Shaping a nanobody against a Pseudomonas abortive infection protein

The target is an abortive infection family protein from Pseudomonas, or possibly one domain of it. The site combines a largely hydrophobic helical surface with loops carrying several charged and polar residues.

Target sequence: MALTAKGAFNAEGFNLADDGTVSPKVLTALSGIEMTDALWAYSIRAQKGAEDAALIAGTGKDLLEATAAHVLMSLKGNYPEKANFQGLLGMAFIALDLAVPEISEQPGEPAIKSMERGLFTAALGVNRVRNKQGTGHGRPWEPTLSSEEAKAAIEIMGTISAYLLAKLSKRERRPT

Starting nanobody: EVQLVESGGGLVQAGGSLRLSCVASGITIGNDLMAWYRQPPGNERDWVATISGSQTLYADSVKGRFTVSRDNAKNTLYLQMNSLEPEDTATYYCWDFDNDIWGQGTLVTVSS

Co-folded model of the target and the binder:
């Protein structure tokens, strides 16, 4: 297609910055269900291995950070701007009534709670392998990750984000 | 009037312990999602711990040393701080996330 590079990316919901950075459109102007749908699109692309879906353009947040903040904004009207990743994600899990690892399994609890604790632990692990030094465009992971490890990381990020958004969507469809 | 009032701060030597209290009035804290934050001198406010119902989370820097709890009969949130280090020096704030209310803070100074 002979369109300009910026025009082609904009038509698909992406921005091409002047420094060559490709990013999805800025989400800071969206709220509520529109933000849920936009983050859902990021999560689906991440589940398919699209590494550019790991970072949310114009927010300074990765997909899990943006999803957790959105969950808290949607359920409580605020989110903790000063929490580290674990604190932010933990509050989002707790607000969605998802189990976190710091609470031991209880007698008789549903088996899904074990999976929820696993999702939280996996999210912390994905966050630890992110490239947090800001080197290199389009490289969301530490340079030492193999291609197989990077693939697992992006797919896990997308799967966890999609799960949180699905839980949020059920709550949004029940207002009185 | 709805408010949270922290107390229990003070000067303590490294290795010591303090218990902070956060007394709520005008609301019942019940199972609210609540958190402790701290602001070291000259630095940004940092997350310390979260409680909701029976679930708790801790920042890595305080895990194993600090314990958050609450006493609903006294409508009070607590932060038990053990094995204090000079790096724990900060103003400590409680936050009721469900009601979006902060306390005024209580200063903890840990001397070496």
């Amino acid at each position: 297609m002979a369109l300009t590079a910026k025009g082609a990316f904009n038509a698909e919901g992406f921005n091409l910055a002047d420094d060559g950075t490709v990013s999805p459109k800025v989400l800071t102007a969206l709220s509520g269900i529109e933000m849920t749908d936009a983050l859902w699109a990021y999560s689906i692309r991440a589940q398919k291995g699209a590494e550019d879906a790991a970072l949310i353009a114009g927010t300074g947040k990765d997909l899990l950070e943006a999803t957790a903040a959105h969950v808290l904004m949607s359920l409580k009207g605020n989110y903790p701007e000063k929490a580290n990743f674990q604190g932010l994600l933990g509050m989002a899990f707790i607000a969605l009534d998802l189990a976190v690892p710091e609470i031991s399994e209880q007698p008789g609890e549903p088996a899904i709670k074990s999976m929820e604790r696993g999702l939280f632990t996996a999210a912390l692990g994905v966050n630890r392998v992110r490239n947090k030094q800001g080197t290199g465009h389009g490289r969301p992971w530490e340079p030492t990750l193999s291609s197989e490890e990077a693939k697992a990381a992006i797919e896990i990020m997308g799967t966890i984000s999609a799960y949180l958004l699905a839980k949020l969507s059920k709550r949004e469809r029940r207002p009185t | 009037e709805v408010q949270l009032v922290e107390s229990g701060g003070g000067l303590v030597q490294a290795g010591g312990s303090l218990r902070l209290s956060c007394v709520a009035s005008g609301i019942t804290i019940g199972n609210d999602l609540m958190a402790w934050y701290r602001q070291p001198p000259g630095n940004e406010r940092d997350w310390v711990a979260t409680i909701s119902g029976s679930q708790t989370l801790y920042a890595d820097s305080v895990k194993g040393r600090f314990t958050v709890s609450r006493d609903n009969a006294k409508n009070t949130l607590y932060l038990q701080m053990n094995s204090l280090e000079p790096e724990d020096t900060a103003t400590y704030y409680c936050w009721d996330f469900d009601n979006d209310i902060w306390g005024q803070g209580t200063l903890v100074t840990v001397s070496s």

Every structure and binding outcome here comes from computation, not experiment. Residues are numbered sequentially along each chain, without an antibody scheme.

At the start, the binder's CDR2 lies against the target around I94 and V100, CDR3 meets target K76 and N78, and CDR1 and the framework touch target M91. Each variant is built on and compared with the reference, the best design so far.

Introducing L57A is predicted to lower binding sharply. In CDR2, L57 rests against target G90, V100, E102 and F120. With alanine, the complex cannot be modelled reliably, perhaps because a methyl group cannot reproduce leucine's fit.

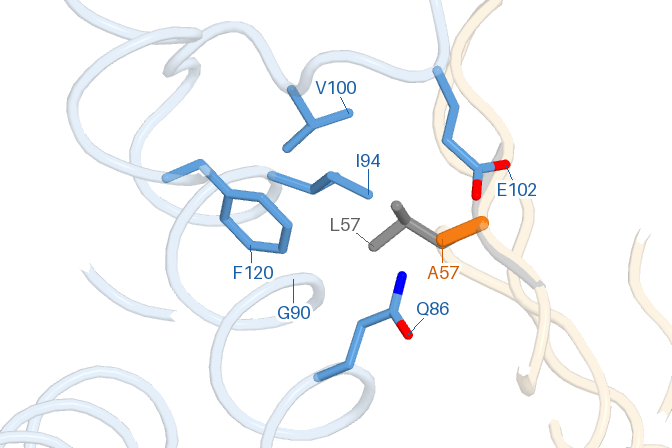
L57A laid onto the earlier pose near target G90, V100 and F120, with the old side chain gray, the new one orange and target residues blue. These views use one predicted model apiece and draw its polar contacts as dashes; the text goes by what most predictions agree on, which may be fewer bonds.

What D98P produces is weaker predicted binding. This CDR3 aspartate forms a salt bridge with target K76. Proline removes the charge and constrains the backbone, and either could matter, though the variant's placement is uncertain.

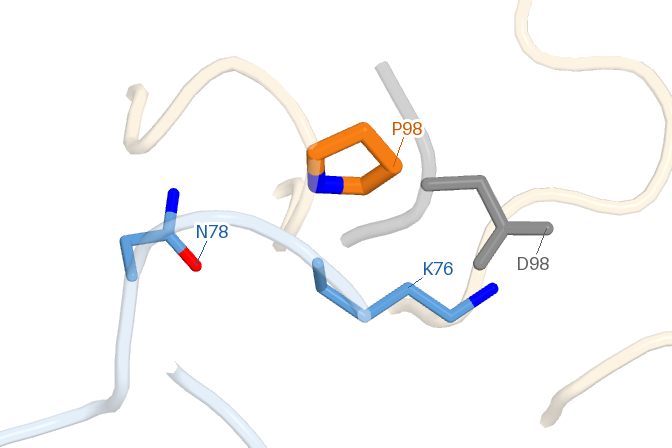
D98P beside target K76 and N78.

Introduce Q55W and you get a decline in modelled binding. The CDR2 glutamine lies against target I94 and I103. A bulky indole may not fit there, but no dependable pose emerges to show it.

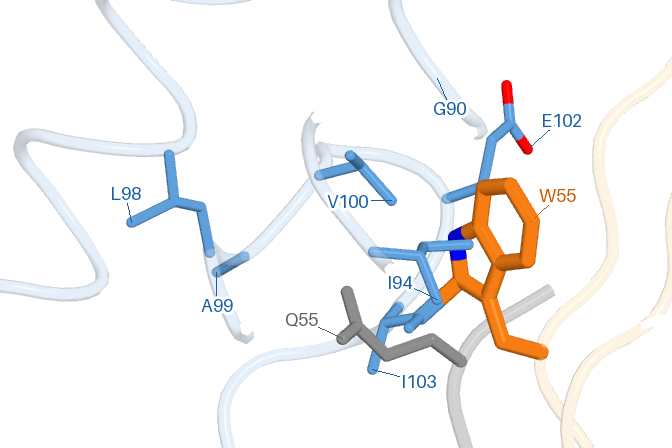
Q55W with target I94, L98, V100 and I103.

Introducing T50E is expected to lower binding. The CDR2 threonine touches target M91, and a larger, charged side chain plausibly suits that nonpolar neighbor poorly. The variant's binding geometry is unresolved.

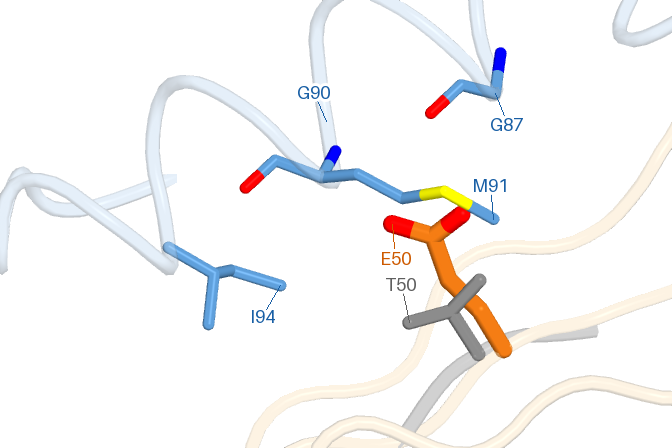
T50E near target G87, G90, M91 and I94.

What G53R produces is much tighter predicted binding, and this variant becomes the reference. Neither glycine nor arginine holds a steady target contact at this CDR2 position. Elsewhere, binder Q55 gains a hydrogen bond to the backbone of target L98, and target M91 gains contact with binder F97 while losing binder Y37. The benefit may be indirect, through a change in the loop's shape.

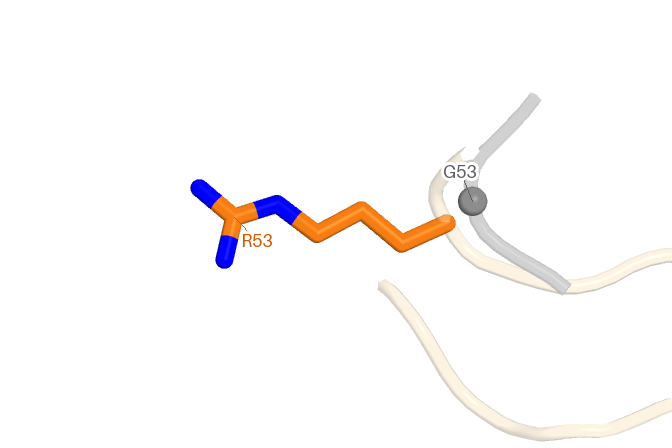
G53R, with no target residue close enough to draw.

Introduce S54R and you get essentially no shift in computed binding. Serine and arginine alike only graze target I103, so this CDR2 side chain seems peripheral. The reference keeps serine.

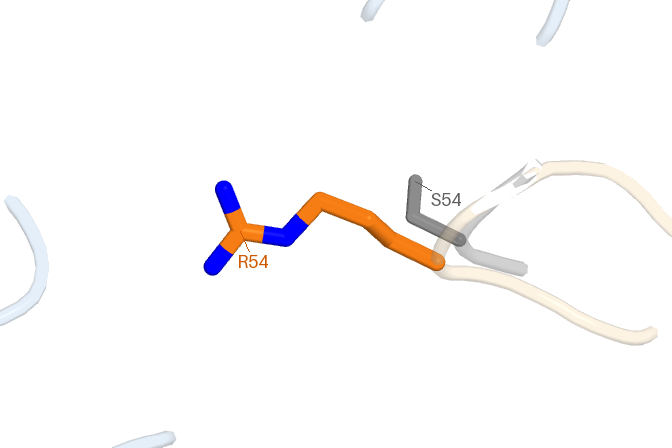
S54R, with no target residue within drawing range.

Introducing L57V is predicted to lower binding greatly. Valine is hydrophobic but shorter than leucine and branched nearer the backbone, so it may not reach across target G90, V100 and F120. The variant has no reliable pose.

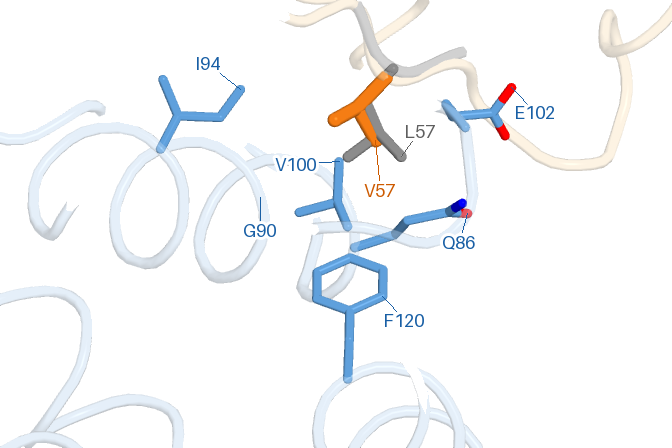
L57V among target G90, V100, E102 and F120.

What S52W produces is far weaker modelled binding. The CDR2 serine only brushes target I94, whereas tryptophan presses against it. However, binder Q55 loses its hydrogen bonds to the backbone of target L98 and V100, and binder F97 leaves target M91. The added bulk seems to displace more useful contacts.

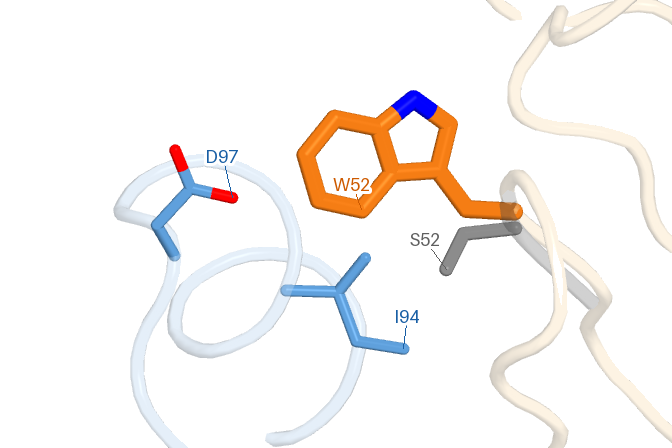
S52W beside target I94 and D97.

Introduce F97N and you get a steep decline in predicted binding. In CDR3, F97 spans target L72, K76, N78, Y79 and M91. Asparagine contacts only target N78, and its hydrogen bonds there apparently cannot make up for the ring's broad packing.

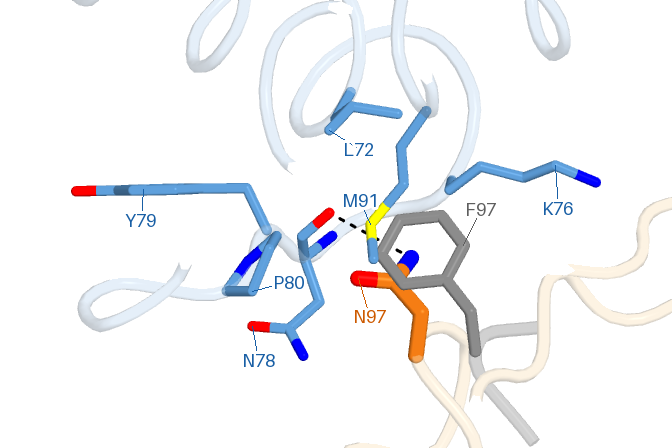
F97N with target L72, K76, N78, Y79 and M91.

Introducing F97Q is expected to lower binding sharply too. Glutamine retains only the contact with target K76. Binder Y37 and E44 gain packing against target P80 and K82 respectively, but the missing aromatic surface probably matters more.

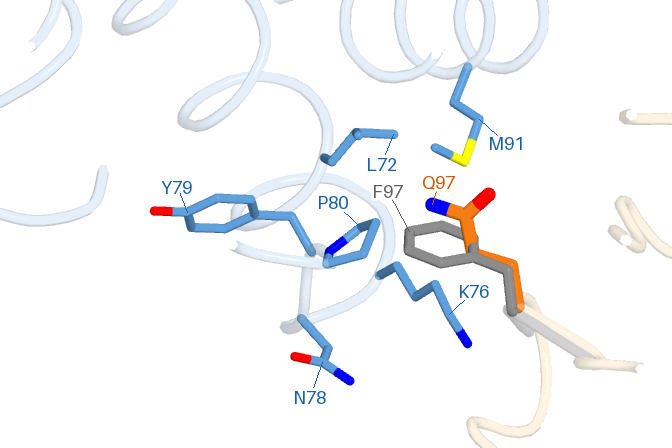
F97Q with target L72, K76, N78, Y79 and M91.

What L57M produces is much weaker computed binding. Methionine keeps leucine's partners and adds target Q86 and I94, while binder Y58 trades packing against target E102 for a hydrogen bond from its own backbone. These contacts do not explain the loss, though leucine's branched, less flexible shape may be important.

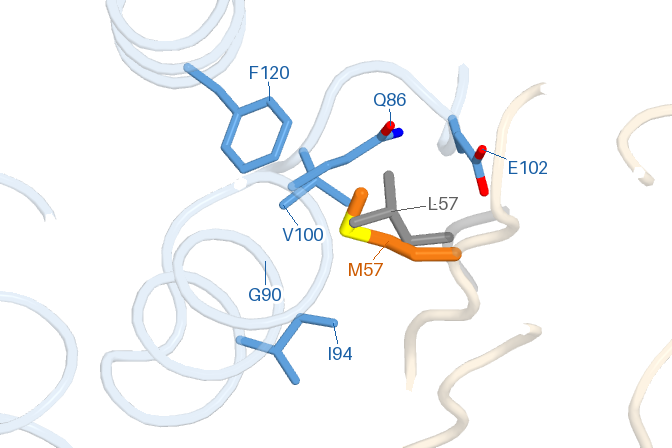
L57M among target Q86, G90, I94, V100, E102 and F120.

Introduce T50W and you get a large decline in modelled binding. In the reference, threonine only skims target M91 and I94. Tryptophan lies against target P80, G87 and M91 and hydrogen bonds to the G87 backbone. Binder R45 gains target K82, but binder W95 loses target M91, suggesting that a large residue here crowds its neighbors.

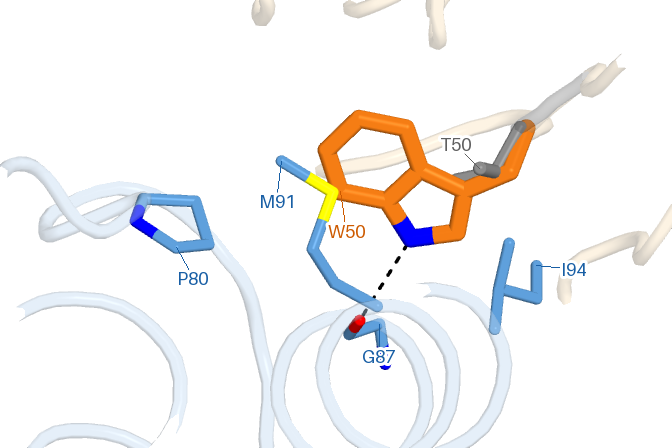
T50W near target P80, G87, M91 and I94.

Introducing L33W is predicted to lower binding. The CDR1 leucine touches target M91, and tryptophan also reaches target K76, I94 and A95. Although binder D60 gains a hydrogen bond to target Q86, binder Q55 loses its bonds to the target backbone and binder W95 parts from target M91. Again, bulk appears to disturb the surrounding fit.

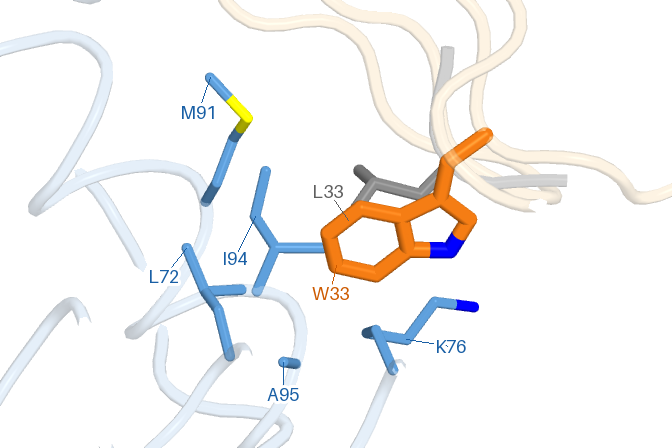
L33W with target K76, M91, I94 and A95.

What L57D produces is far weaker predicted binding. Aspartate hydrogen bonds to target Q86 and still touches V100, but gives up G90 and F120 and sits near the negative charge of target E102. Repulsion probably compounds the loss of leucine's fit.

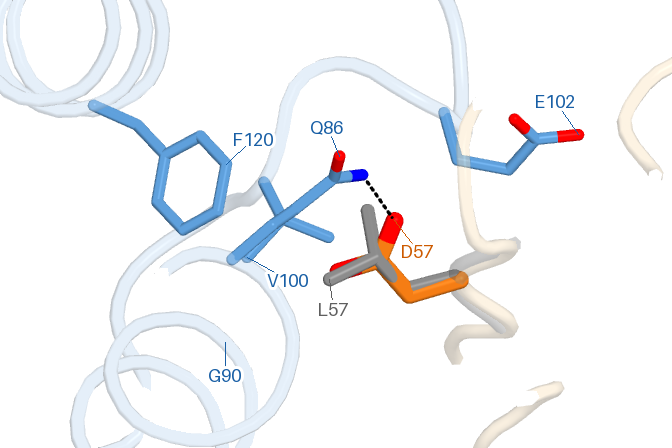
L57D among target Q86, V100, E102 and F120.

Introduce S52T and you get a sharp decline in computed binding. The replacement adds only a methyl group where serine lightly meets target I94, yet no trustworthy pose results. Together with S52W, this suggests there is very little room at this position.

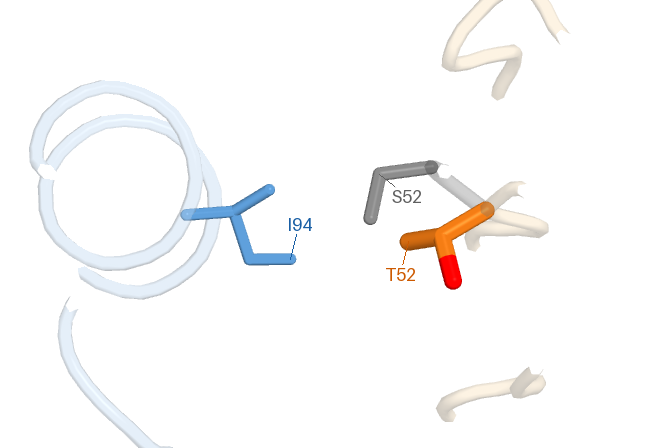
S52T beside target I94.

Introducing F97Y is predicted to raise binding, and the replacement joins G53R in the reference. Tyrosine keeps the ring against target L72, K76, N78 and M91 and adds hydrogen bonds to the backbone of L72 and K76. Contact with target Y79 passes to binder W95, and binder D98 loses its salt bridge to target K76. The hydroxyl likely helps by anchoring a ring that already fits.

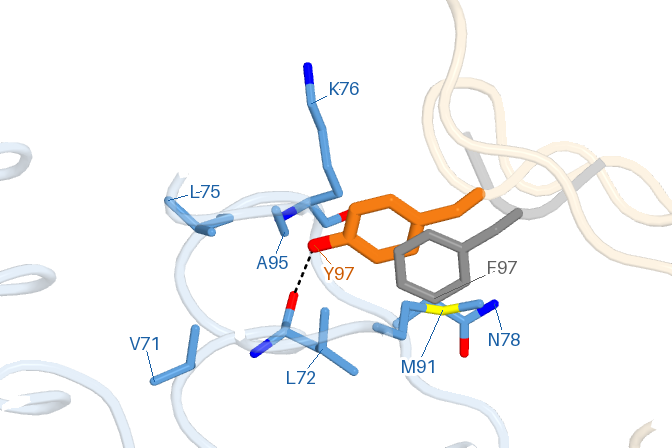
F97Y with target L72, K76, N78 and M91.

What S52G produces is tighter modelled binding, so it is carried forward as well. Glycine, like serine, hardly meets target I94, but the salt bridge between binder D98 and target K76 returns. Removing the side chain may relieve crowding or let CDR2 bend more comfortably, consistent with the losses for threonine and tryptophan.

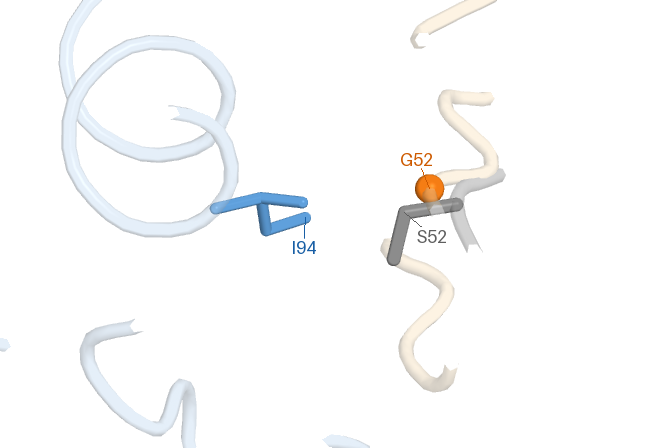
S52G beside target I94.

The best design overall combines S52G, G53R and F97Y, and is predicted to bind far better than the start. In its confidently modelled interface, binder R53 forms a salt bridge with target D97, a contact not evident when the arginine first appears.

Final nanobody: EVQLVESGGGLVQAGGSLRLSCVASGITIGNDLMAWYRQPPGNERDWVATIGRSQTLYADSVKGRFTVSRDNAKNTLYLQMNSLEPEDTATYYCWDYDNDIWGQGTLVTVSS

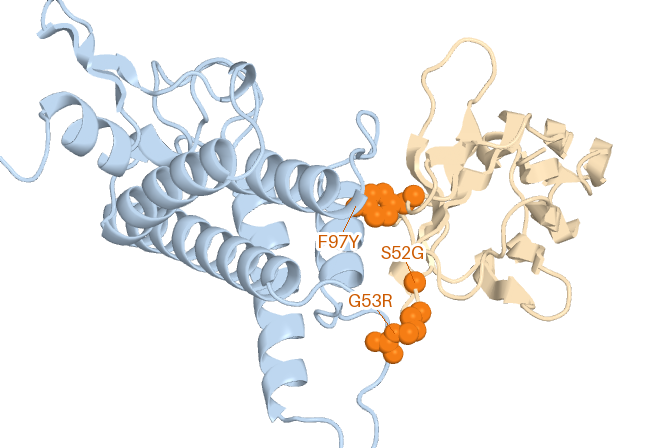
The whole final complex, with the target pale blue, the binder pale orange and side chains that differ from the start as orange spheres.

For this target, the predictions favor an interface carried by binder positions 57 and 97. Position 57 needs leucine against target G90, V100 and F120, since the smaller, more flexible and acidic alternatives all fare far worse. Position 97 needs an aromatic ring against target L72, K76 and M91, preferably tyrosine, which also bonds to the target backbone.

Around these anchors, the predictions favor a binder with glycine at 52, arginine at 53 near target D97, glutamine at 55 for the backbone of target L98 and V100, and aspartate at 98 opposite target K76. They argue against enlarging binder position 52, placing glutamate at 50, or putting tryptophan at 33, 50 or 55. On this surface, a larger side chain can touch more of the target while costing its neighbors their contacts.